A proline sits where a short loop meets a strand on the target, a DUF4354 domain-containing protein from Pseudomonas. Around it lie a few aliphatic side chains, some glycines and a pair of lysines, and this is the surface the nanobody (VHH) faces. The structures and binding effects below are a model's predictions, and none has been measured.

Target sequence: MNFSSIIASITLSCITFTAHAKSLDHVIVVSTQKSAGTMSVGEKSAYTQSFEISLGNLKGRELDLAGYCLKAYGAEGKEYKLNTVDEVLTVGKLKVGAPVQGMAVFSSVDPGVHKPLMIKLSGVCK

Starting nanobody: EVQLVESGGGLVQTGGSLRLSCTASGSISSFLLIGWYRQVPGTQYELVAGIFAGIVIVYEDSVKGRFTISRDNAKNTLYLQMNSLKPEDTGMYYCAGARPGDEDPSWGQGTQVTVSS

Predicted complex (target, then binder):
Amino acid sequence: MNFSSIIASITLSCITFTAHAKSLDHVIVVSTQKSAGTMSVGEKSAYTQSFEISLGNLKGRELDLAGYCLKAYGAEGKEYKLNTVDEVLTVGKLKVGAPVQGMAVFSSVDPGVHKPLMIKLSGVCK
Amino acid sequence: EVQLVESGGGLVQTGGSLRLSCTASGSISSFLLIGWYRQVPGTQYELVAGIFAGIVIVYEDSVKGRFTISRDNAKNTLYLQMNSLKPEDTGMYYCAGARPGDEDPSWGQGTQVTVSS
């Protein structure tokens, strides 16, 4: 048996490329732009943008929010920093048909933070 | 507590139409999510159509283009127009709504939809 046979068995991990993002297709995120502002980061300023976030679970099992986090993205996959988020969006169960609503604040030196291309719930935090 | 009462279910042939109504005992405009759910035997409940955050309409993929959700806030009534019905649409249909902070949705008693071939 040579090392190439072991590498060919690793092609099974390519099968795991079946984008499991569908596991969150039943969760809807709605954001409403609220207050814009600025904050000091050392000697520089960063833009801030608050959003009212509504999370809904459309079907299936309830979701434990502690395993997830809100992420905001702009052009070319640029991720904006989550500054603050209401506890109702971070802990507890998101039951089917029982949505939650709270505030989140994102920041960036990039003014694109005011109008992100996407805000979503992610299972990959940190 | 807002009470929800469904009506309009029944037996219909494949290709037919039904219109479901859900009348609330109070204001439906206060719901963060209100919609129609169905349970097919051996399956979990799933949202068929919903109105989320006041203006976002959501449909389950298999009903898109065939079903239309609407509401009349003055009458506190939610509707589901169901066209081009298929046997797979057979099930118990529930109206349900939740406001921010509700621990559980308010559920109606359900209305049966049966689609024969």

Numbering runs sequentially along each chain and follows no antibody scheme. Mutations are always in the nanobody, and each variant is made from, and compared with, the best design so far, which I'll call the working design.

The first variant mutates Pro100 to Lys in CDR3, where the proline only grazes the target's Gln101. Predicted affinity rises. The lysine rests against that glutamine, probably because a long, flexible side chain spans a gap that the proline ring cannot. Lys100 goes into the working design.

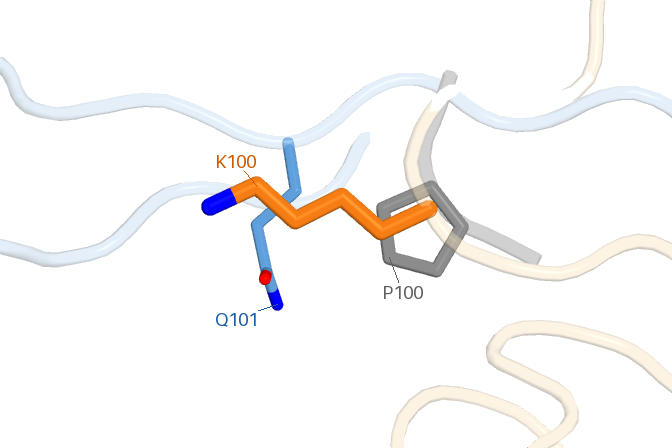
Pro100 to Lys beside the target's Gln101, with the old side chain gray, the new one orange and target residues blue. Dashes in these pictures mark polar contacts in a single prediction; the text counts only contacts that most of the models share.

Next come Phe52 to Ser and Ala53 to Leu, both in CDR2. The phenylalanine spreads over the target's Ile28, Val30, Ser54, Leu55, Gly56 and Pro99, while the alanine touches Val30. This variant comes out far behind in the prediction. The model cannot place it with confidence, so there are no new contacts to interpret. Removing a broad nonpolar side chain is a plausible cause, though the leucine may contribute.

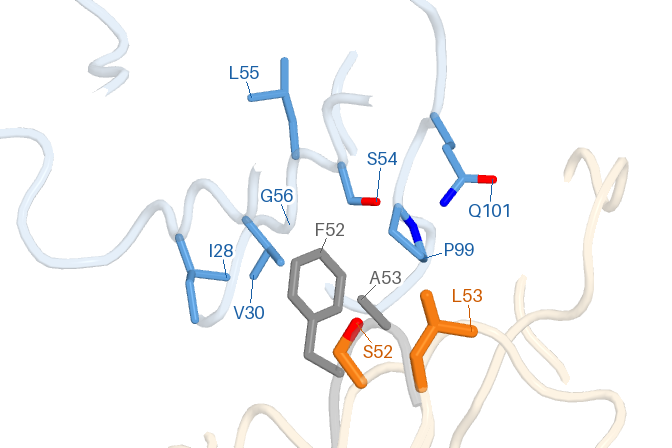
Phe52 to Ser and Ala53 to Leu, laid onto the earlier pose, near the target's Ile28, Val30, Ser54 and Pro99.

In CDR1, Leu32 lies against the target's Pro99 and Gln101. Mutating Leu32 to His is expected to hurt. The histidine keeps Pro99 and hydrogen bonds to the target's Ser54, but leaves Gln101. The new bond may not repay the cost of pulling polar groups out of water and giving up the leucine's fit.

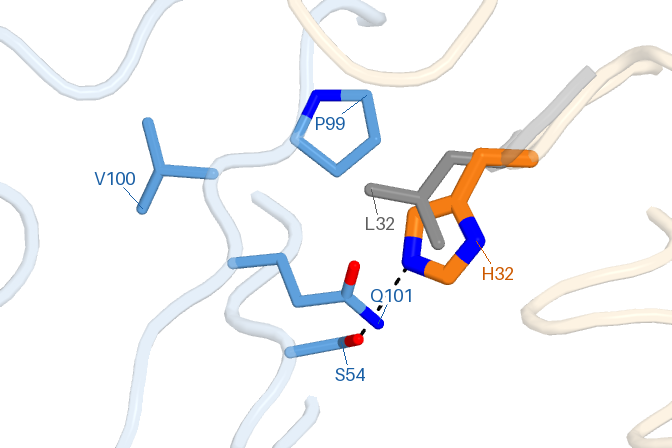
Leu32 to His with the target's Ser54, Pro99, Val100 and Gln101.

Another variant combines Val58 to Ile in CDR2 with Pro105 to Ala in CDR3. The valine just brushes the target's Ile28, and the proline covers its Gly97 and Ala98. The predicted effect is positive. The isoleucine sits against the target's Ile28 and Leu58. The alanine keeps only Gly97, while the nanobody's own Ala98 now meets the target's Ala98. An extra carbon filling nonpolar space is an appealing explanation, but the pair cannot be separated here. Both mutations are carried forward.

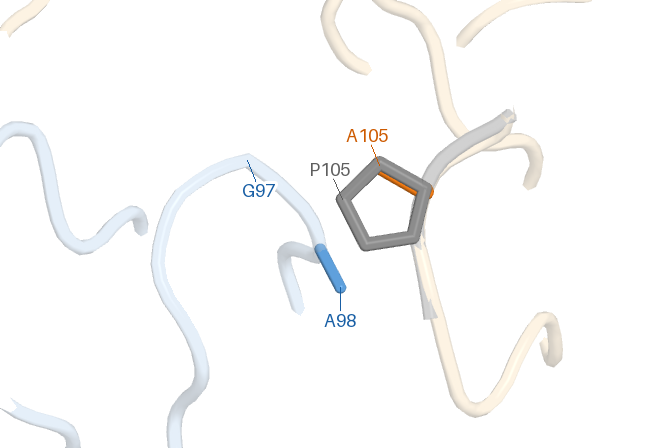
Pro105 to Ala by the target's Gly97 and Ala98, with the old nanobody laid onto the new pose.

That alanine, touching only the target's Gly97, is then mutated: Ala105 to Phe. The variant is less likely to bind, by the model. Phe105 reaches the target's Val96 and forms a backbone hydrogen bond with Gly97, but the pose shifts. Although some other contacts appear, the nanobody's Leu33 leaves the target's Gly97 and Pro99, and its Tyr37 leaves Val96. The ring seems too bulky to fit without displacing its neighbors.

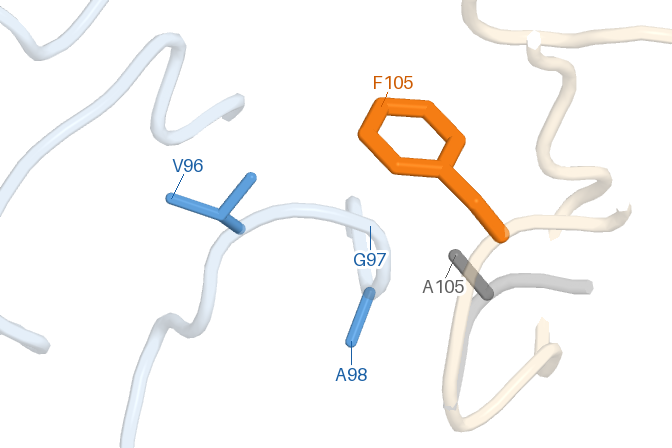
Ala105 to Phe alongside the target's Val96, Gly97 and Ala98.

Phe52 to Leu, made alone, replaces the ring that spans the target's Ile28, Val30, Ser54 to Gly56 and Pro99. Predicted affinity stays about level. The leucine retains Val30, Ser54 and Pro99 and drops the rest, which suggests that nonpolar bulk over that central group matters more than aromaticity. The working design keeps Phe52.

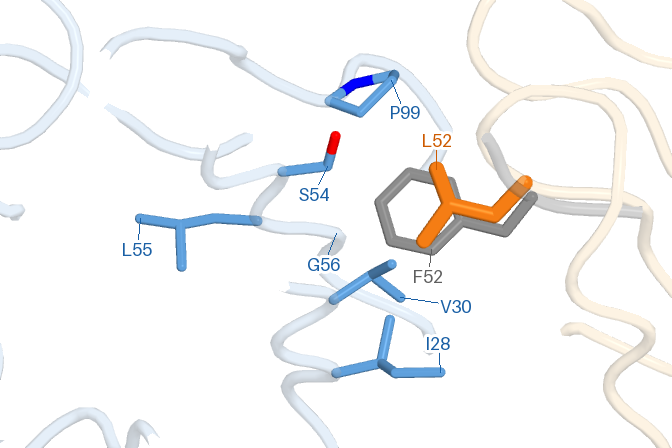
Phe52 to Leu among the target's Ile28, Val30, Ser54, Leu55, Gly56 and Pro99.

Two CDR3 acids then trade identities, Glu103 to Asp and Asp104 to Glu. Glu103 skims the target's Lys95 and Ala98, and Asp104 forms a salt bridge with Lys95. The predicted effect is neutral. Asp103 is just as peripheral, and Glu104 keeps the bridge while also lying along the lysine. A flexible lysine can presumably meet a carboxylate at either length. The working design is unchanged.

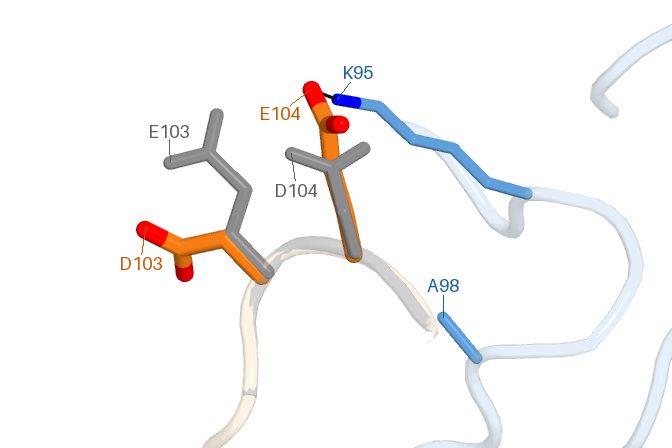
Asp104 to Glu and Glu103 to Asp near the target's Lys95 and Ala98.

Asp102, in the same loop, has only a glancing contact with the target's Ala98. With Asp102 to Pro, predicted affinity falls sharply. The proline hardly touches Ala98 either, but the pose moves, the nanobody's Asp104 loses its salt bridge to Lys95, and its Tyr37 comes off the target's Val96. Proline restricts the backbone and has no amide hydrogen, so it probably reshapes CDR3. A residue can matter while making almost no contact itself.

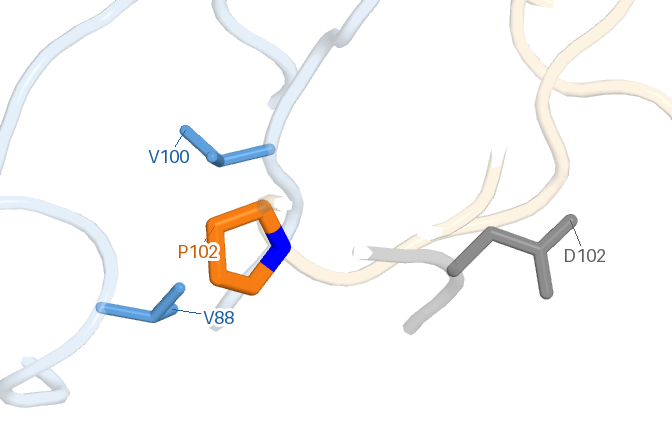
Asp102 to Pro with the target's Val88 and Val100, the old nanobody laid onto the new pose.

Leu33 to Phe in CDR1 is tried together with Glu103 to Thr. The leucine rests on the target's Gly97 and Pro99, and the glutamate is at the fringe of Lys95 and Ala98. This pair is expected to hurt a great deal. Both new residues keep the old partners, and the losses appear elsewhere. The nanobody's framework Glu46 leaves the target's Lys59, its Leu47 loses a backbone hydrogen bond to the target's Leu58, and its Ile58 also parts from that leucine. The larger ring may prop the chains apart, though the threonine cannot be excluded.

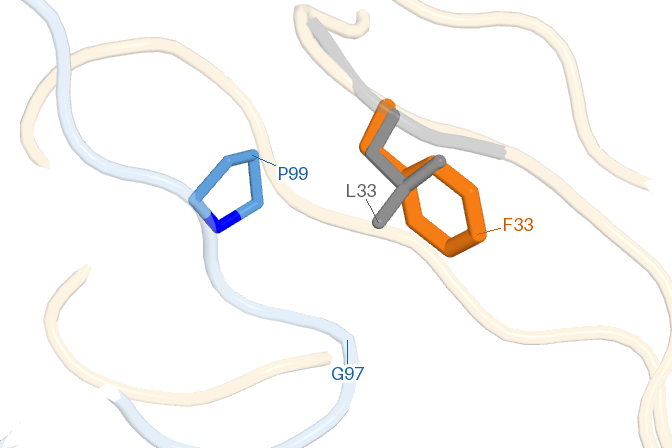
Leu33 to Phe over the target's Gly97 and Pro99.

Leu33 to Phe is then paired with Lys100 to Pro, so the leucine on the target's Gly97 and Pro99 and the lysine on its Gln101 are both replaced. The result is far less likely to bind, by the model. Pro100 is again nearly out of reach of Gln101, undoing an earlier predicted gain. Phe33 keeps its local partners, and the same Glu46 and Leu47 contacts disappear. That repetition with a different companion points toward the phenylalanine as the source of the framework disturbance.

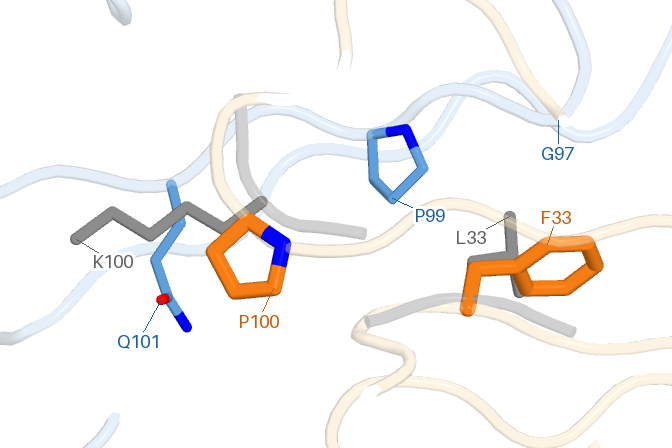
Leu33 to Phe and Lys100 to Pro with the target's Gly97, Pro99 and Gln101.

The next variant has Ala53 to Val and Ala105 to Pro, at alanines touching the target's Val30 and Gly97 respectively. It comes out ahead in the prediction. Val53 stays on Val30, and Pro105 regains the target's Ala98 as the nanobody's Ala98 withdraws. Valine may cover Val30 more fully, and proline may steady CDR3, but neither is tested alone. Both enter the working design. Since restoring proline is compatible with a gain, Ile58 looks the likelier source of the earlier paired improvement.

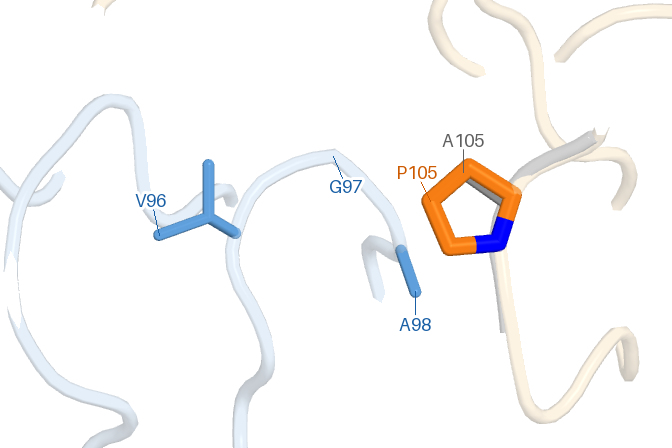
Ala105 to Pro next to the target's Val96, Gly97 and Ala98.

Leu33 to Tyr and Asp104 to Tyr replace the leucine on the target's Gly97 and Pro99 and the acid paired with its Lys95. The predicted effect is strongly negative. Tyr33 additionally reaches the target's Leu58, and the nanobody's Tyr37 hydrogen bonds to that residue's backbone, but the Glu46 contact and Leu47 hydrogen bond vanish again. Tyr104 touches and hydrogen bonds to Lys95 without offering a charge. Poor fit at 33 and the missing salt bridge could both contribute.

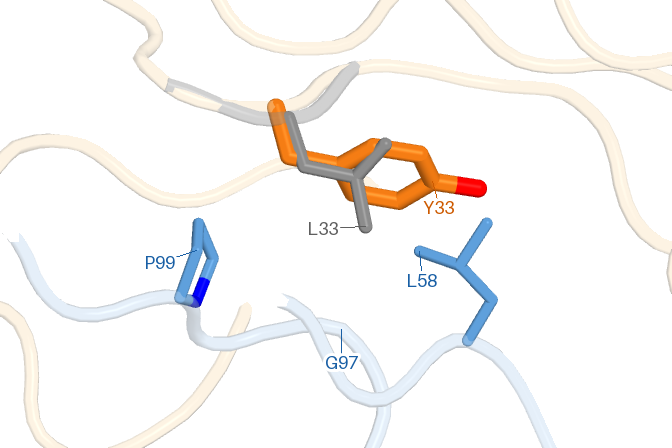
Leu33 to Tyr with the target's Leu58, Gly97 and Pro99, the old nanobody laid onto the new pose.

Phe52 to Asn comes with Glu103 to Thr, changing the ring over the target's Val30, Ser54, Pro99 and their neighbors, and the glutamate loosely near Lys95 and Ala98. Predicted affinity falls a long way. Asn52 makes only faint contact with Ile28, Val30 and Ser54, while Thr103 remains peripheral. Asparagine is close to the tolerated leucine in size, so polarity is a likely problem, although the threonine again prevents a clean assignment.

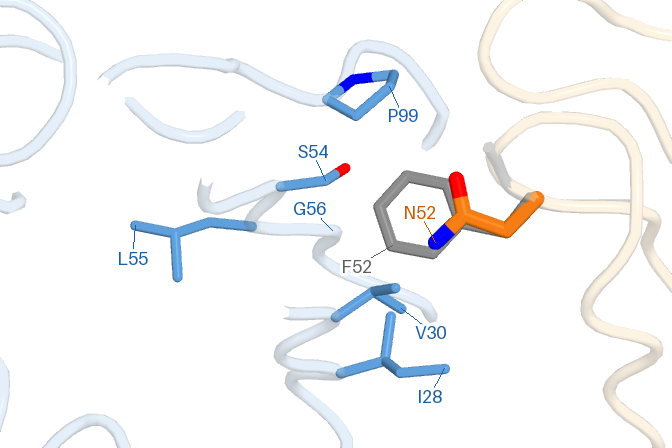
Phe52 to Asn facing the target's Ile28, Val30, Ser54, Leu55, Gly56 and Pro99.

Leu33 to Pro and Glu103 to Val again alter the contact with the target's Gly97 and Pro99 and the slight one with Lys95 and Ala98. The variant lands well behind in the prediction. Both residues keep those partners, but the framework contacts rearrange, once more costing Glu46 its contact with the target's Lys59 and Leu47 its hydrogen bond. Proline is smaller than leucine, so excess bulk cannot be the whole story at 33. Leucine's particular shape may set how the nanobody seats.

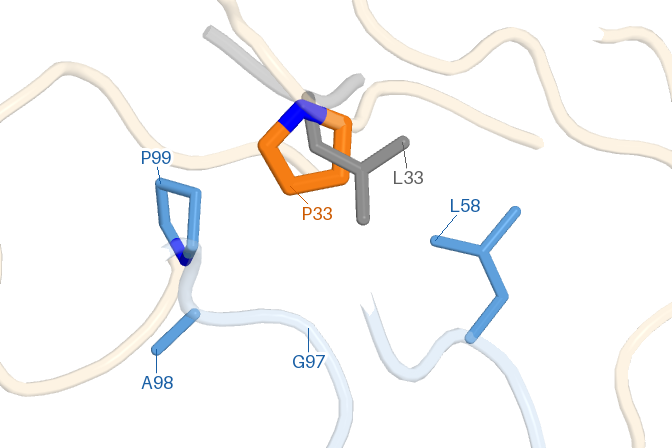
Leu33 to Pro near the target's Leu58, Gly97, Ala98 and Pro99.

Asp102 to Met and Asp104 to Ile remove the acid grazing the target's Ala98 and the one bridging to its Lys95. They are expected to hurt badly. Neither new side chain holds a consistent contact with the target. The loss of the charge pair is a likely cause, and an altered CDR3 shape may add to it.

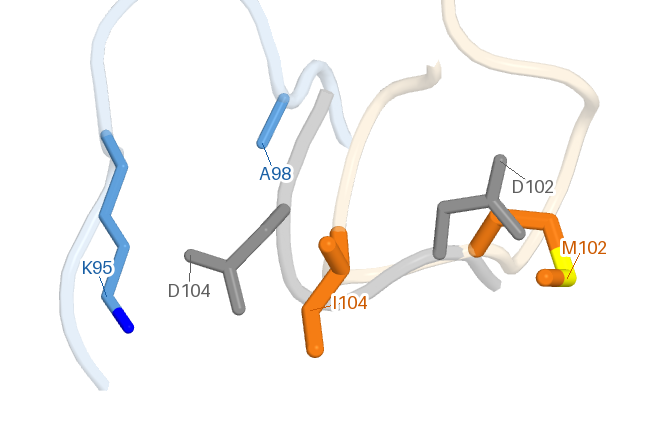
Asp104 to Ile and Asp102 to Met with the target's Lys95 and Ala98.

The best design overall is the one produced by Ala53 to Val and Ala105 to Pro. It differs from the start by Val53, Ile58 and Lys100, comes out far ahead of it in the prediction, and has a confidently modelled interface.

Final nanobody: EVQLVESGGGLVQTGGSLRLSCTASGSISSFLLIGWYRQVPGTQYELVAGIFVGIVIIYEDSVKGRFTISRDNAKNTLYLQMNSLKPEDTGMYYCAGARKGDEDPSWGQGTQVTVSS

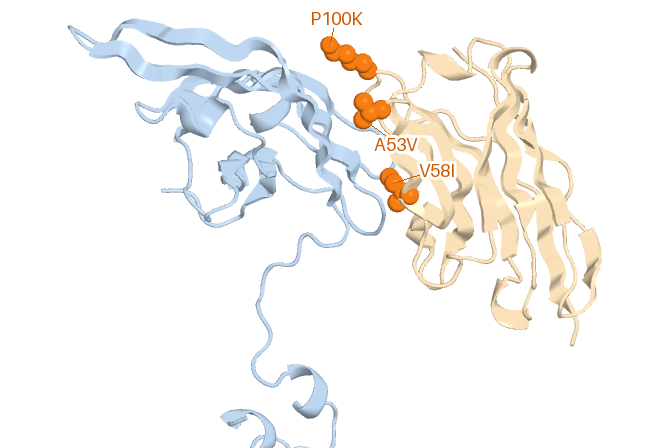
The final complex, with the target pale blue, the nanobody pale orange and side chains that differ from the start shown as orange spheres.

For this target, the predictions favor a large nonpolar side chain at nanobody position 52, Phe or Leu, over the target's Val30, Ser54 and Pro99. Around it they favor aliphatic residues: Leu32 and Leu33 against Pro99, Val53 against Val30, and Ile58 against the target's Ile28 and Leu58. In CDR3 they favor Asp or Glu at 104 for the target's Lys95, lysine at 100 to reach Gln101, and a compact residue at 105 over Gly97. The framework's Glu46 contact with the target's Lys59 and Leu47 backbone bond to its Leu58 appear worth preserving.

The predictions argue against histidine at 32, phenylalanine at 105 and proline at 102. On the evidence of paired mutations, they also disfavor polar residues at 52, aromatics or proline at 33, and uncharged residues at 104. Here, a new contact tends not to pay off in the model when it displaces an established one.